# Side-chain requirements of an antibody Fv against a DUF2922 domain-containing protein

A surface that sets charged side chains beside an exposed hydrophobic loop poses two chemical problems: a binder must compensate the charges it removes from water, and it must fit closely around the nonpolar groups. The site examined here, on a DUF2922 domain-containing protein from Tissierellia, combined strands rich in arginine and lysine, a few acidic residues, and a loop bearing two phenylalanines. All structures and binding effects below were predicted by a model, and none was measured.

Target sequence: MENAKLQMIFKNEEDRRVTFSVDDPKDDLTGEEVRNTMDTIVDTNVFFSAGGNIILPTGARIIRTTIEEMEI

Starting Fv: VH: QVQLVQSGAEVKKPGASVKVSCKGSGRSIYIDVLHWVRQAPGQRLEWIGEINLEDGKPHYNQKFKGRVTLTVDISASTAYMELSSLRSEDTAVYYCARLVPELEYVNPFGVWGQGTLVTVSS VL: DVVMTQSPLSLPVTPGEPASISCRSSQSLTNSNGQNFLNWYLQKPGQSPQLLIYGASNRYSGVPDRFSGSGSGTDFTLKISRVEAEDVGVYYCMQLAGTSFTFGQGTKVEIK

A model of the two together, with the target as the first chain:
């Protein structure tokens, strides 16, 4: 079984790291689409974080988790 | 599975410093922010601060500013919390805790170290 | 700092009975999108704290469905529908809306 998460990484006004996670991103998600989403998050400025508003995209990654059952 | 293993118990005199280590036991692409929390005997949990494990930048609870220093040695997968000018009130169990990076912006502490007892007595 | 107030501080419970723990904050923990910056932890005797509920109402992976969280604004509740012996320990709420994170006093749940 495989699960995937998209992580979008930002800095806020106090230069603290803030990470948003999205479950089950589409398989053909592009870096451009991710960056456009991150820019929208910054531009709409609708999220709290400890230390203020989110102001800067700093990175993104996809995390994949696989479970392999072992016969015993 | 990532485990956080902390250094052993310490006994210190007032005015001394203590440095607690917290070592991760695996490679993780989920490295994000490491937090430090303490618990004095019979008291509530108290947040000390956080450190960004990628760039080493700390942020401190104002209560501890000037007495606490958070650092990381990325090559050793080890973070450190140093508390100076110790007082008897600093007697507590000190924990490191990691964010669960697959969760949204609520920064839950999903992985905790085993705790390090620091006793400050004259 | 955001002040977190839990009640009750001590909660003796008969096994199989429900339990309810209240957590109030000195300021709203709910953002304009309705997201709640409140987590619940359980510290079992002799153990490190463990995450139960994040974002006020979401169970963390592996947490039994007898645990549920609810609330918004300044008032939040953790419920255990049927307390089991393994549920004993101290329950803490924690806020993540302020610049420093703060915890409630804790609620000690024990079997009577």
């Amino acid at each position: 079984m495989e699960n995937a998460k998209l992580q979008m990484i930002f800095k806020n006004e106090e230069d603290r790291r803030v990470t948003f996670s999205v479950d089950d991103p589409k398989d053909d998600l592009t870096g451009e689409e991710v960056r456009n989403t991150m820019d929208t998050i910054v531009d709409t400025n609708v999220f709290f974080s400890a230390g203020g508003n989110i102001i800067l995209p700093t990175g993104a990654r996809i995390i994949r988790t696989t479970i392999e059952e072992m016969e015993i | 599975q990532v485990q956080l293993v902390q250094s052993g118990a310490e006994v210190k005199k007032p005015g001394a410093s203590v440095k607690v280590s917290c070592k991760g036991s695996g490679r993780s692409i989920y490295i994000d922010v490491l937090h430090w929390v303490r618990q004095a005997p019979g008291q509530r949990l108290e947040w000390i601060g956080e450190i960004n494990l990628e760039d080493g930048k700390p942020h401190y609870n104002q209560k501890f500013k000037g007495r606490v220093t958070l650092t990381v040695d990325i090559s050793a997968s080890t973070a450190y919390m140093e508390l100076s000018s110790l007082r008897s009130e600093d007697t507590a169990v000190y924990y490191c805790a990691r964010l669960v990076p697959e969760l949204e912006y609520v920064n839950p502490f999903g992985v905790w170290g085993q705790g390090t007892l620091v006793t400050v007595s004259s | 700092d955001v002040v977190m107030t839990q009640s009750p501080l001590s909660l003796p419970v008969t096994p199989g009975e429900p339990a309810s723990i209240s957590c109030r904050s000195s300021q709203s923990l709910t953002n304009s999108n309705g997201q709640n910056f409140l987590n619940w932890y359980l510290q079992k005797p002799g153990q490190s704290p463990q995450l139960l509920i994040y974002g006020a109402s979401n169970r963390y992976s592996g947490v039994p469905d007898r645990f549920s969280g609810s609330g918004s604004g300044t008032d939040f509740t953790l419920k255990i529908s049927r307390v089991e012996a393994e549920d004993v320990g101290v329950y803490y709420c924690m806020q993540l809306a302020g610049t420093s994170f703060t915890f409630g006093q804790g609620t000690k749940v024990e079997i009577k």

Residues are numbered sequentially along each chain, without an antibody numbering scheme. Those labelled heavy or light belong to the antibody. Each candidate was compared with the parent sequence, meaning the best design at that point.

## 1. Heavy Tyr30→Asp / light Leu96→Val

The candidate carrying heavy Tyr30→Asp / light Leu96→Val, in CDR-H1 and CDR-L3, ranked higher than the starting Fv and became the parent sequence. Heavy Tyr30 had rested against target Ile63, whereas the aspartate had no stable partner. Light Leu96 had only grazed target Ala50, but with valine the two backbones formed a hydrogen bond.

Elsewhere, heavy His59 gained a hydrogen bond to target Arg16, heavy Glu102 a salt bridge to target Lys5, and heavy Glu104 contact with target Thr19, while heavy Pro101 lost its backbone bond to target Ser21. The smaller valine may have let its loop settle, and aspartate may have suited the basic surface, but this comparison could not separate them.

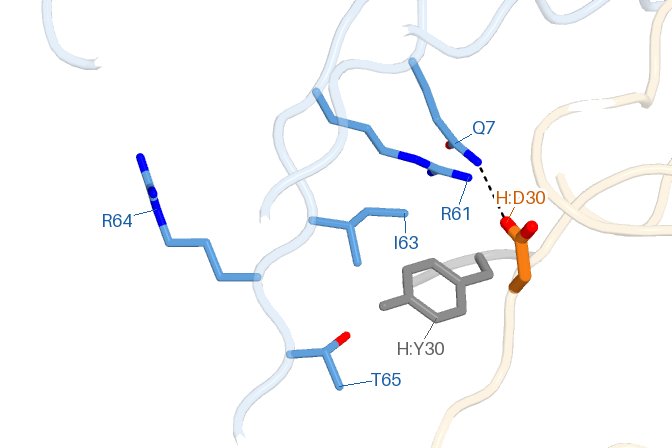
Heavy Tyr30→Asp near target Gln7, Arg61, Ile63, Arg64 and Thr65, with the old side chain gray, the new one orange and target residues blue. Only one of the repeated predictions is pictured each time, with dashes for its possible hydrogen bonds; only those that persist from model to model count as bonds in the text.

## 2. Heavy Lys57→Tyr

With heavy Lys57→Tyr in CDR-H2, the Fv was far less likely to bind, by the model, and the mutation was dropped. The lysine had formed a salt bridge with target Asp15. The mutant could not be placed reliably, so it was unclear whether the lost charge or the rigid, bulky ring was responsible.

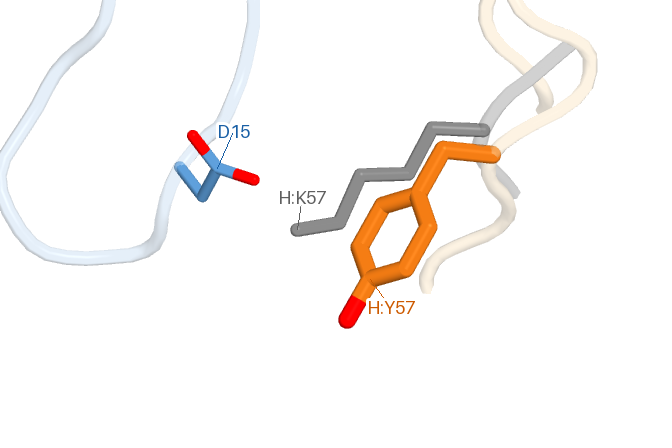
Heavy Lys57→Tyr beside target Asp15.

## 3. Heavy His59→Tyr

Heavy His59→Tyr, in CDR-H2, scored about level with the parent sequence, which was retained. Tyrosine still lay against target Arg16 but lacked the histidine's hydrogen bond to it. Backbone-mediated bonds to target Arg61 and Ala50 also disappeared, as did the salt bridge to target Lys5. Either ring apparently covered the arginine adequately, although the contacts did not explain why these losses cost so little.

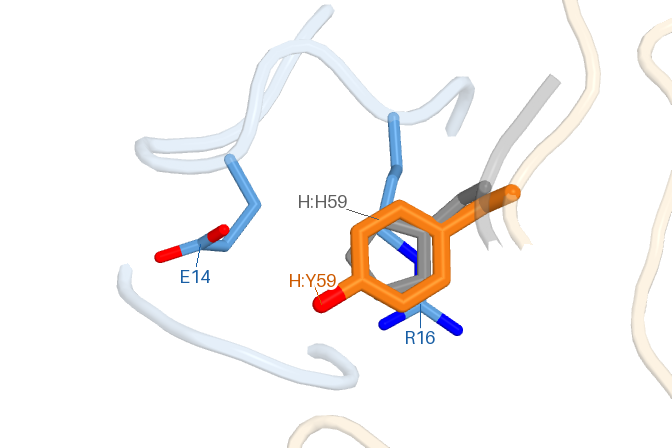
Heavy His59→Tyr with target Glu14 and Arg16.

## 4. Heavy Val33→Ile / light Asn31→Phe

The predicted effect of heavy Val33→Ile / light Asn31→Phe, in CDR-H1 and CDR-L1, was strongly negative, and neither was kept. Heavy Val33 had contacted target Arg17, and light Asn31 target Phe48, but no dependable complex emerged for the candidate. Both mutations enlarged residues already touching the target, so crowding at either site was plausible.

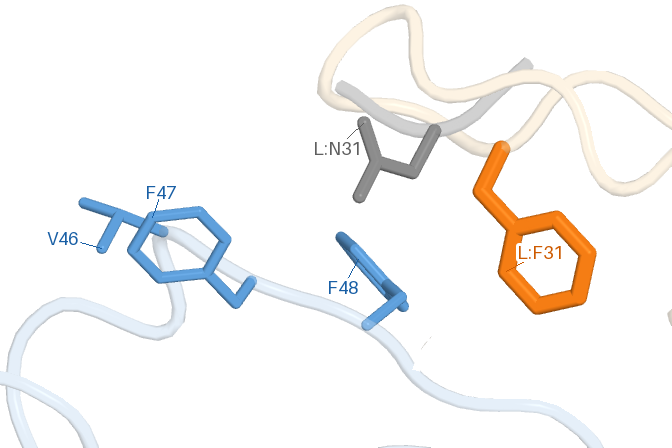
Light Asn31→Phe with target Val46, Phe47 and Phe48.

## 5. Heavy Asp30→Thr

Heavy Asp30→Thr in CDR-H1 ranked lower, so aspartate stayed. Neither residue held a persistent contact with the target. Nevertheless, nearby heavy Asp32 lost its salt bridge to target Arg17, and the backbones of heavy Ile31 and light Val96 lost their bonds to target Arg61 and Ala50, respectively. The aspartate may have acted indirectly, through loop shape or longer-range attraction to the arginines.

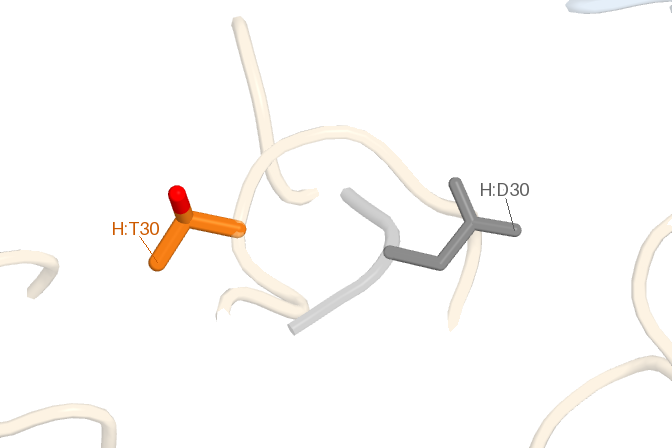
Heavy Asp30→Thr, with the old binder laid onto the new pose and no target residue close enough to draw.

## 6. Heavy Asp55→Asn

Heavy Asp55→Asn in CDR-H2 scored far below the parent sequence and was discarded. The aspartate had formed a salt bridge with target Lys11, and the mutant had no trustworthy binding orientation. Because asparagine preserves size while removing charge, the result suggested that the charge itself mattered.

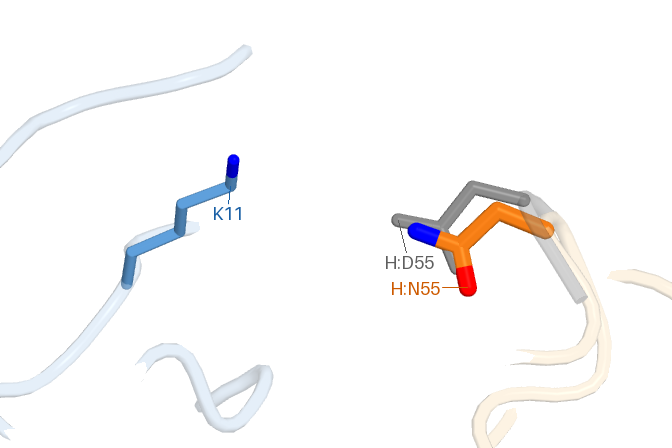
Heavy Asp55→Asn beside target Lys11.

## 7. Light Asn33→Asp

Light Asn33→Asp in CDR-L1 made binding much less likely, by the model, and was not adopted. The asparagine had only brushed target Val46, and the candidate's position on the target was uncertain. A carboxylate is costly to remove from water, which may have made it a poor neighbor for the hydrophobic loop.

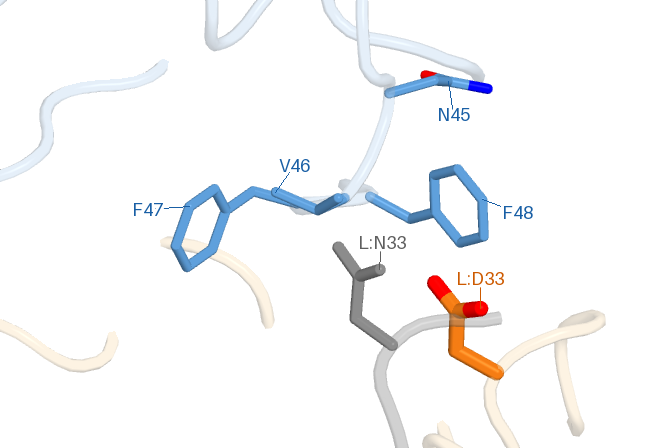
Light Asn33→Asp with target Asn45, Val46, Phe47 and Phe48.

## 8. Light Phe37→Tyr / light Gly98→Leu

Light Phe37→Tyr / light Gly98→Leu, in CDR-L1 and CDR-L3, had a negative predicted effect, leaving the parent sequence unchanged. Light Phe37 had touched target Phe48 and Ser49; tyrosine kept the former contact and hydrogen-bonded to that residue's backbone. Light Gly98 had shared a main-chain hydrogen bond with target Gly51, which leucine exchanged for glancing contacts.

Light Val96 and Ala97 also lost their backbone bonds to this loop, and heavy His59 its bond to target Arg16. Replacing glycine may have prevented the backbones from approaching closely, although neither mutation was tested alone.

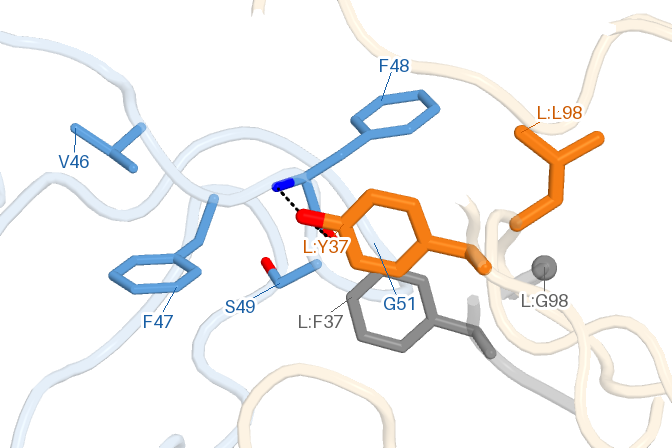
Light Phe37→Tyr / light Gly98→Leu with target Val46, Phe47, Phe48, Ser49 and Gly51.

## 9. Heavy Ile31→His / light Asn31→Asp

The pair heavy Ile31→His / light Asn31→Asp, in CDR-H1 and CDR-L1, ranked lower and was set aside. The backbone at heavy position 31 still bonded to target Arg61 but no longer to Arg17, while light Asp31 preserved contact with target Phe48. Heavy Asp32 lost its salt bridge to target Arg17 and its hydrogen bond to target Thr19. Disruption around the arginine may have outweighed the relief of a like-charge approach between heavy Glu102 and target Asp23, though either mutation could have caused it.

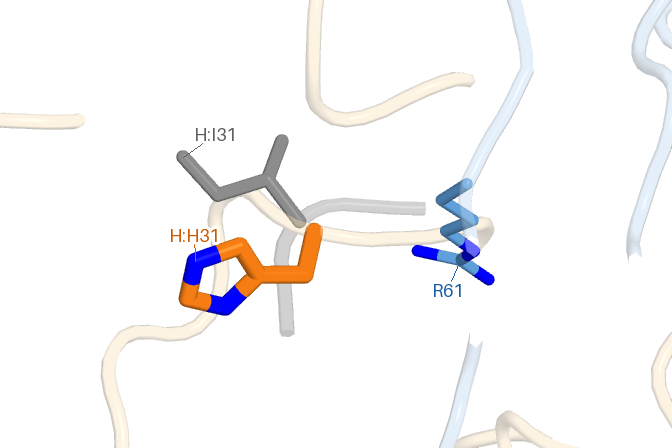
Heavy Ile31→His near target Arg61, with the old binder laid onto the new pose.

## 10. Heavy Val106→Leu / light Thr99→Ser

The pair heavy Val106→Leu / light Thr99→Ser, in CDR-H3 and CDR-L3, scored above the parent sequence and was carried forward. Heavy position 106 had no consistent target contact before or after. Light Ser99 retained the threonine's hydrogen bond to target Glu14 and backbone bond to target Arg16, but no longer pressed against the glutamate. Heavy Glu104 lost a hydrogen bond to target Ser21. Removing a methyl group may have eased the fit, but the contacts did not clearly explain the gain or assign it to either mutation.

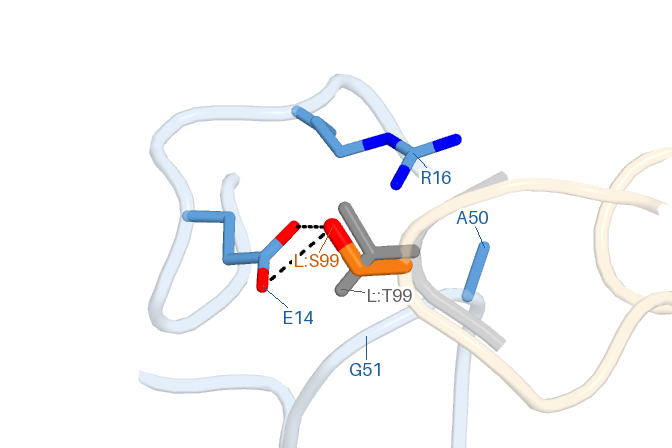
Light Thr99→Ser with target Glu14, Arg16, Ala50 and Gly51.

## 11. Heavy Asp55→Leu

Heavy Asp55→Leu in CDR-H2 ranked far lower and was rejected. Leucine could not reproduce the salt bridge to target Lys11, and the model found no convincing arrangement of the complex. Since polar and nonpolar neutral replacements both fared badly, this position probably required a negative charge.

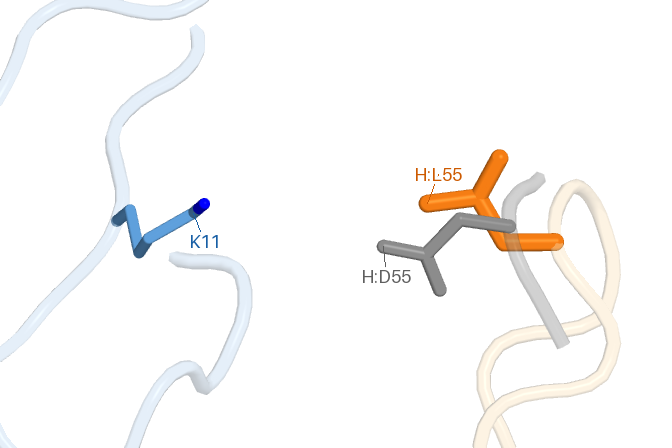
Heavy Asp55→Leu beside target Lys11.

## 12. Light Phe37→Gly

With light Phe37→Gly in CDR-L1, the Fv was more likely to bind, by the model, and it became the parent sequence. The ring had lain against target Phe48, which glycine scarcely reached. However, heavy Leu106 now contacted that phenylalanine, and light Gln35 hydrogen-bonded to its backbone. Removing the ring apparently made room for both chains to engage the target loop.

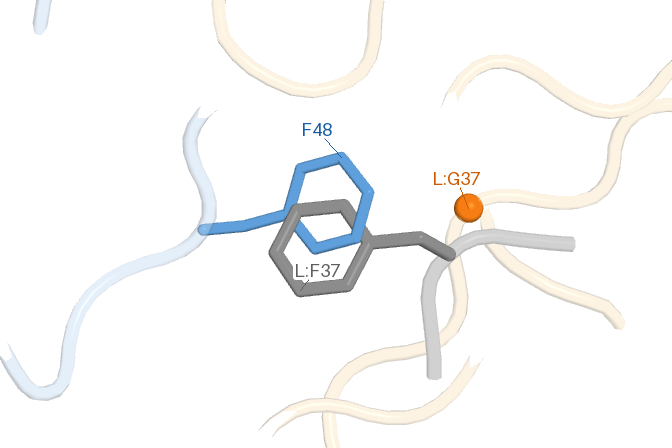
Light Phe37→Gly beside target Phe48.

## 13. Light Val96→Leu

The predicted effect of light Val96→Leu, a reversion in CDR-L3, was strongly negative, so valine remained. Both residues made only marginal contact with target Phe48 and Ala50. The losses lay elsewhere: heavy Asp32 no longer rested against target Arg17, and heavy Glu102 lost its contact and salt bridge with target Lys5. This single mutation supported a contribution from valine in candidate 1, perhaps because the longer leucine altered how the two chains met the target.

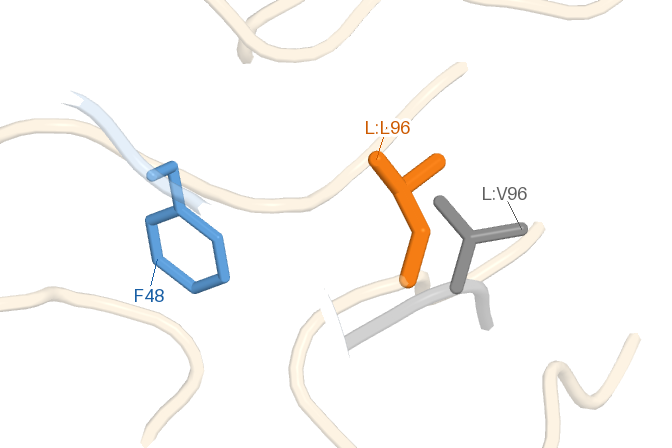
Light Val96→Leu near target Phe48.

## 14. Heavy Glu102→Ser / light Asn33→Trp

Heavy Glu102→Ser / light Asn33→Trp, in CDR-H3 and CDR-L1, scored far below the parent sequence and was not retained. Heavy Glu102 had touched target Ser21 and formed a salt bridge with target Lys5, despite lying near the like charge of target Asp23. Light Asn33 had contacted target Val46. Without a reliable structure for the candidate, loss of the ion pair could not be distinguished from crowding by tryptophan.

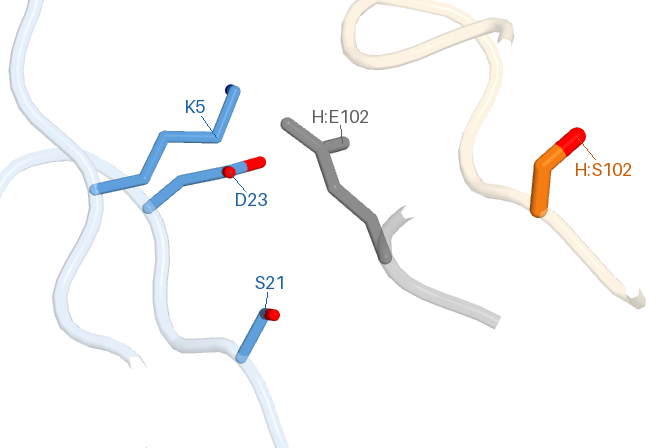
Heavy Glu102→Ser with target Lys5, Ser21 and Asp23, the variant laid onto the earlier design's pose.

## 15. Heavy Lys57→Leu

Heavy Lys57→Leu in CDR-H2 had an essentially neutral predicted effect, and lysine was kept. Leucine lay against target Asp15 in place of the salt bridge. That ion pair therefore seemed dispensable, and the earlier tyrosine result more probably reflected ring size or shape than lost charge.

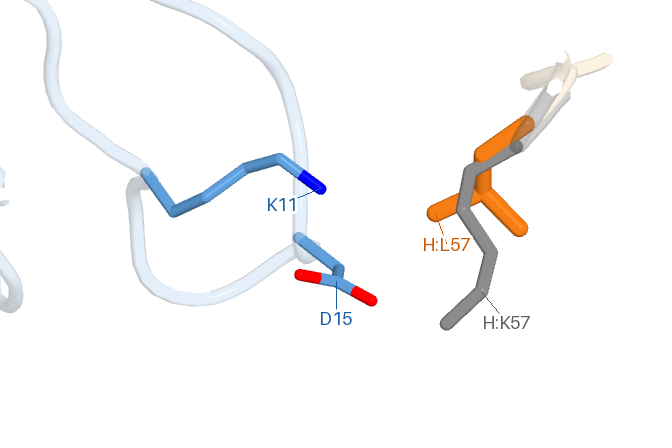
Heavy Lys57→Leu with target Lys11 and Asp15.

## 16. Heavy Leu106→Ile / light Ser99→Ile

The candidate carrying heavy Leu106→Ile / light Ser99→Ile, in CDR-H3 and CDR-L3, ranked much lower and was discarded. Heavy Ile106 maintained contact with target Phe48. Light Ile99 kept the backbone bond to target Arg16 but met target Glu14 with a nonpolar group instead of a hydrogen bond.

Heavy His59 lost its contact with target Glu14 and its bond to target Arg16, and heavy Asp32 its close fit against target Arg17. New bonds from heavy Glu102 and Glu104 to target Asp23 and Ser21 did not compensate. Covering a carboxylate without a donor was a plausible cause, though the mutations were not separated.

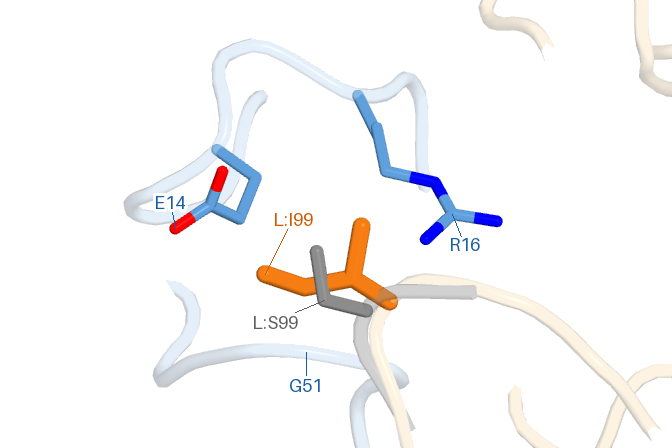
Light Ser99→Ile with target Glu14, Arg16 and Gly51.

## The preferred design and the requirements of the site

Candidate 12 was the best overall and ranked far higher than the starting Fv, with a confidently predicted interface. It carried heavy Tyr30→Asp / heavy Val106→Leu / light Phe37→Gly / light Leu96→Val / light Thr99→Ser.

Final Fv: VH: QVQLVQSGAEVKKPGASVKVSCKGSGRSIDIDVLHWVRQAPGQRLEWIGEINLEDGKPHYNQKFKGRVTLTVDISASTAYMELSSLRSEDTAVYYCARLVPELEYLNPFGVWGQGTLVTVSS VL: DVVMTQSPLSLPVTPGEPASISCRSSQSLTNSNGQNGLNWYLQKPGQSPQLLIYGASNRYSGVPDRFSGSGSGTDFTLKISRVEAEDVGVYYCMQVAGSSFTFGQGTKVEIK

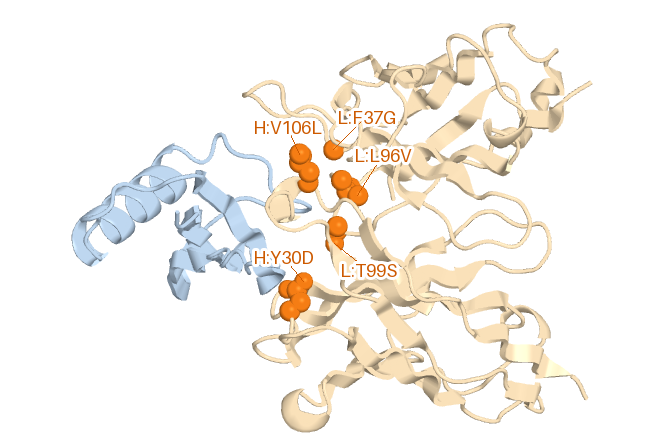
The whole final complex, with the target pale blue, the binder pale orange and side chains that differ from the start as orange spheres.

Along the target's basic strands, the predictions favored acidic partners: heavy Asp32, Glu50, Glu54, Asp55 and Glu102 paired with target Arg17, Arg16, both Arg17 and Arg61, Lys11, and Lys5, respectively. The evidence was clearest for heavy Asp55. Aspartate was also preferred to threonine at heavy 30 without direct contact, whereas heavy 57 tolerated leucine and heavy 59 tyrosine.

Around target Phe48, the predictions favored nonpolar contact from heavy Tyr105 and Leu106, neutral amides at light 31, 33 and 35, glycine at light 37 and valine at light 96. Paired mutations pointed less securely to glycine at light 98 and a small hydrogen-bond donor at light 99, facing target Glu14. The changes to avoid, by the model, were neutralizing heavy 55, placing tyrosine at heavy 57, and adding bulk or negative charge where the light chain met the hydrophobic loop.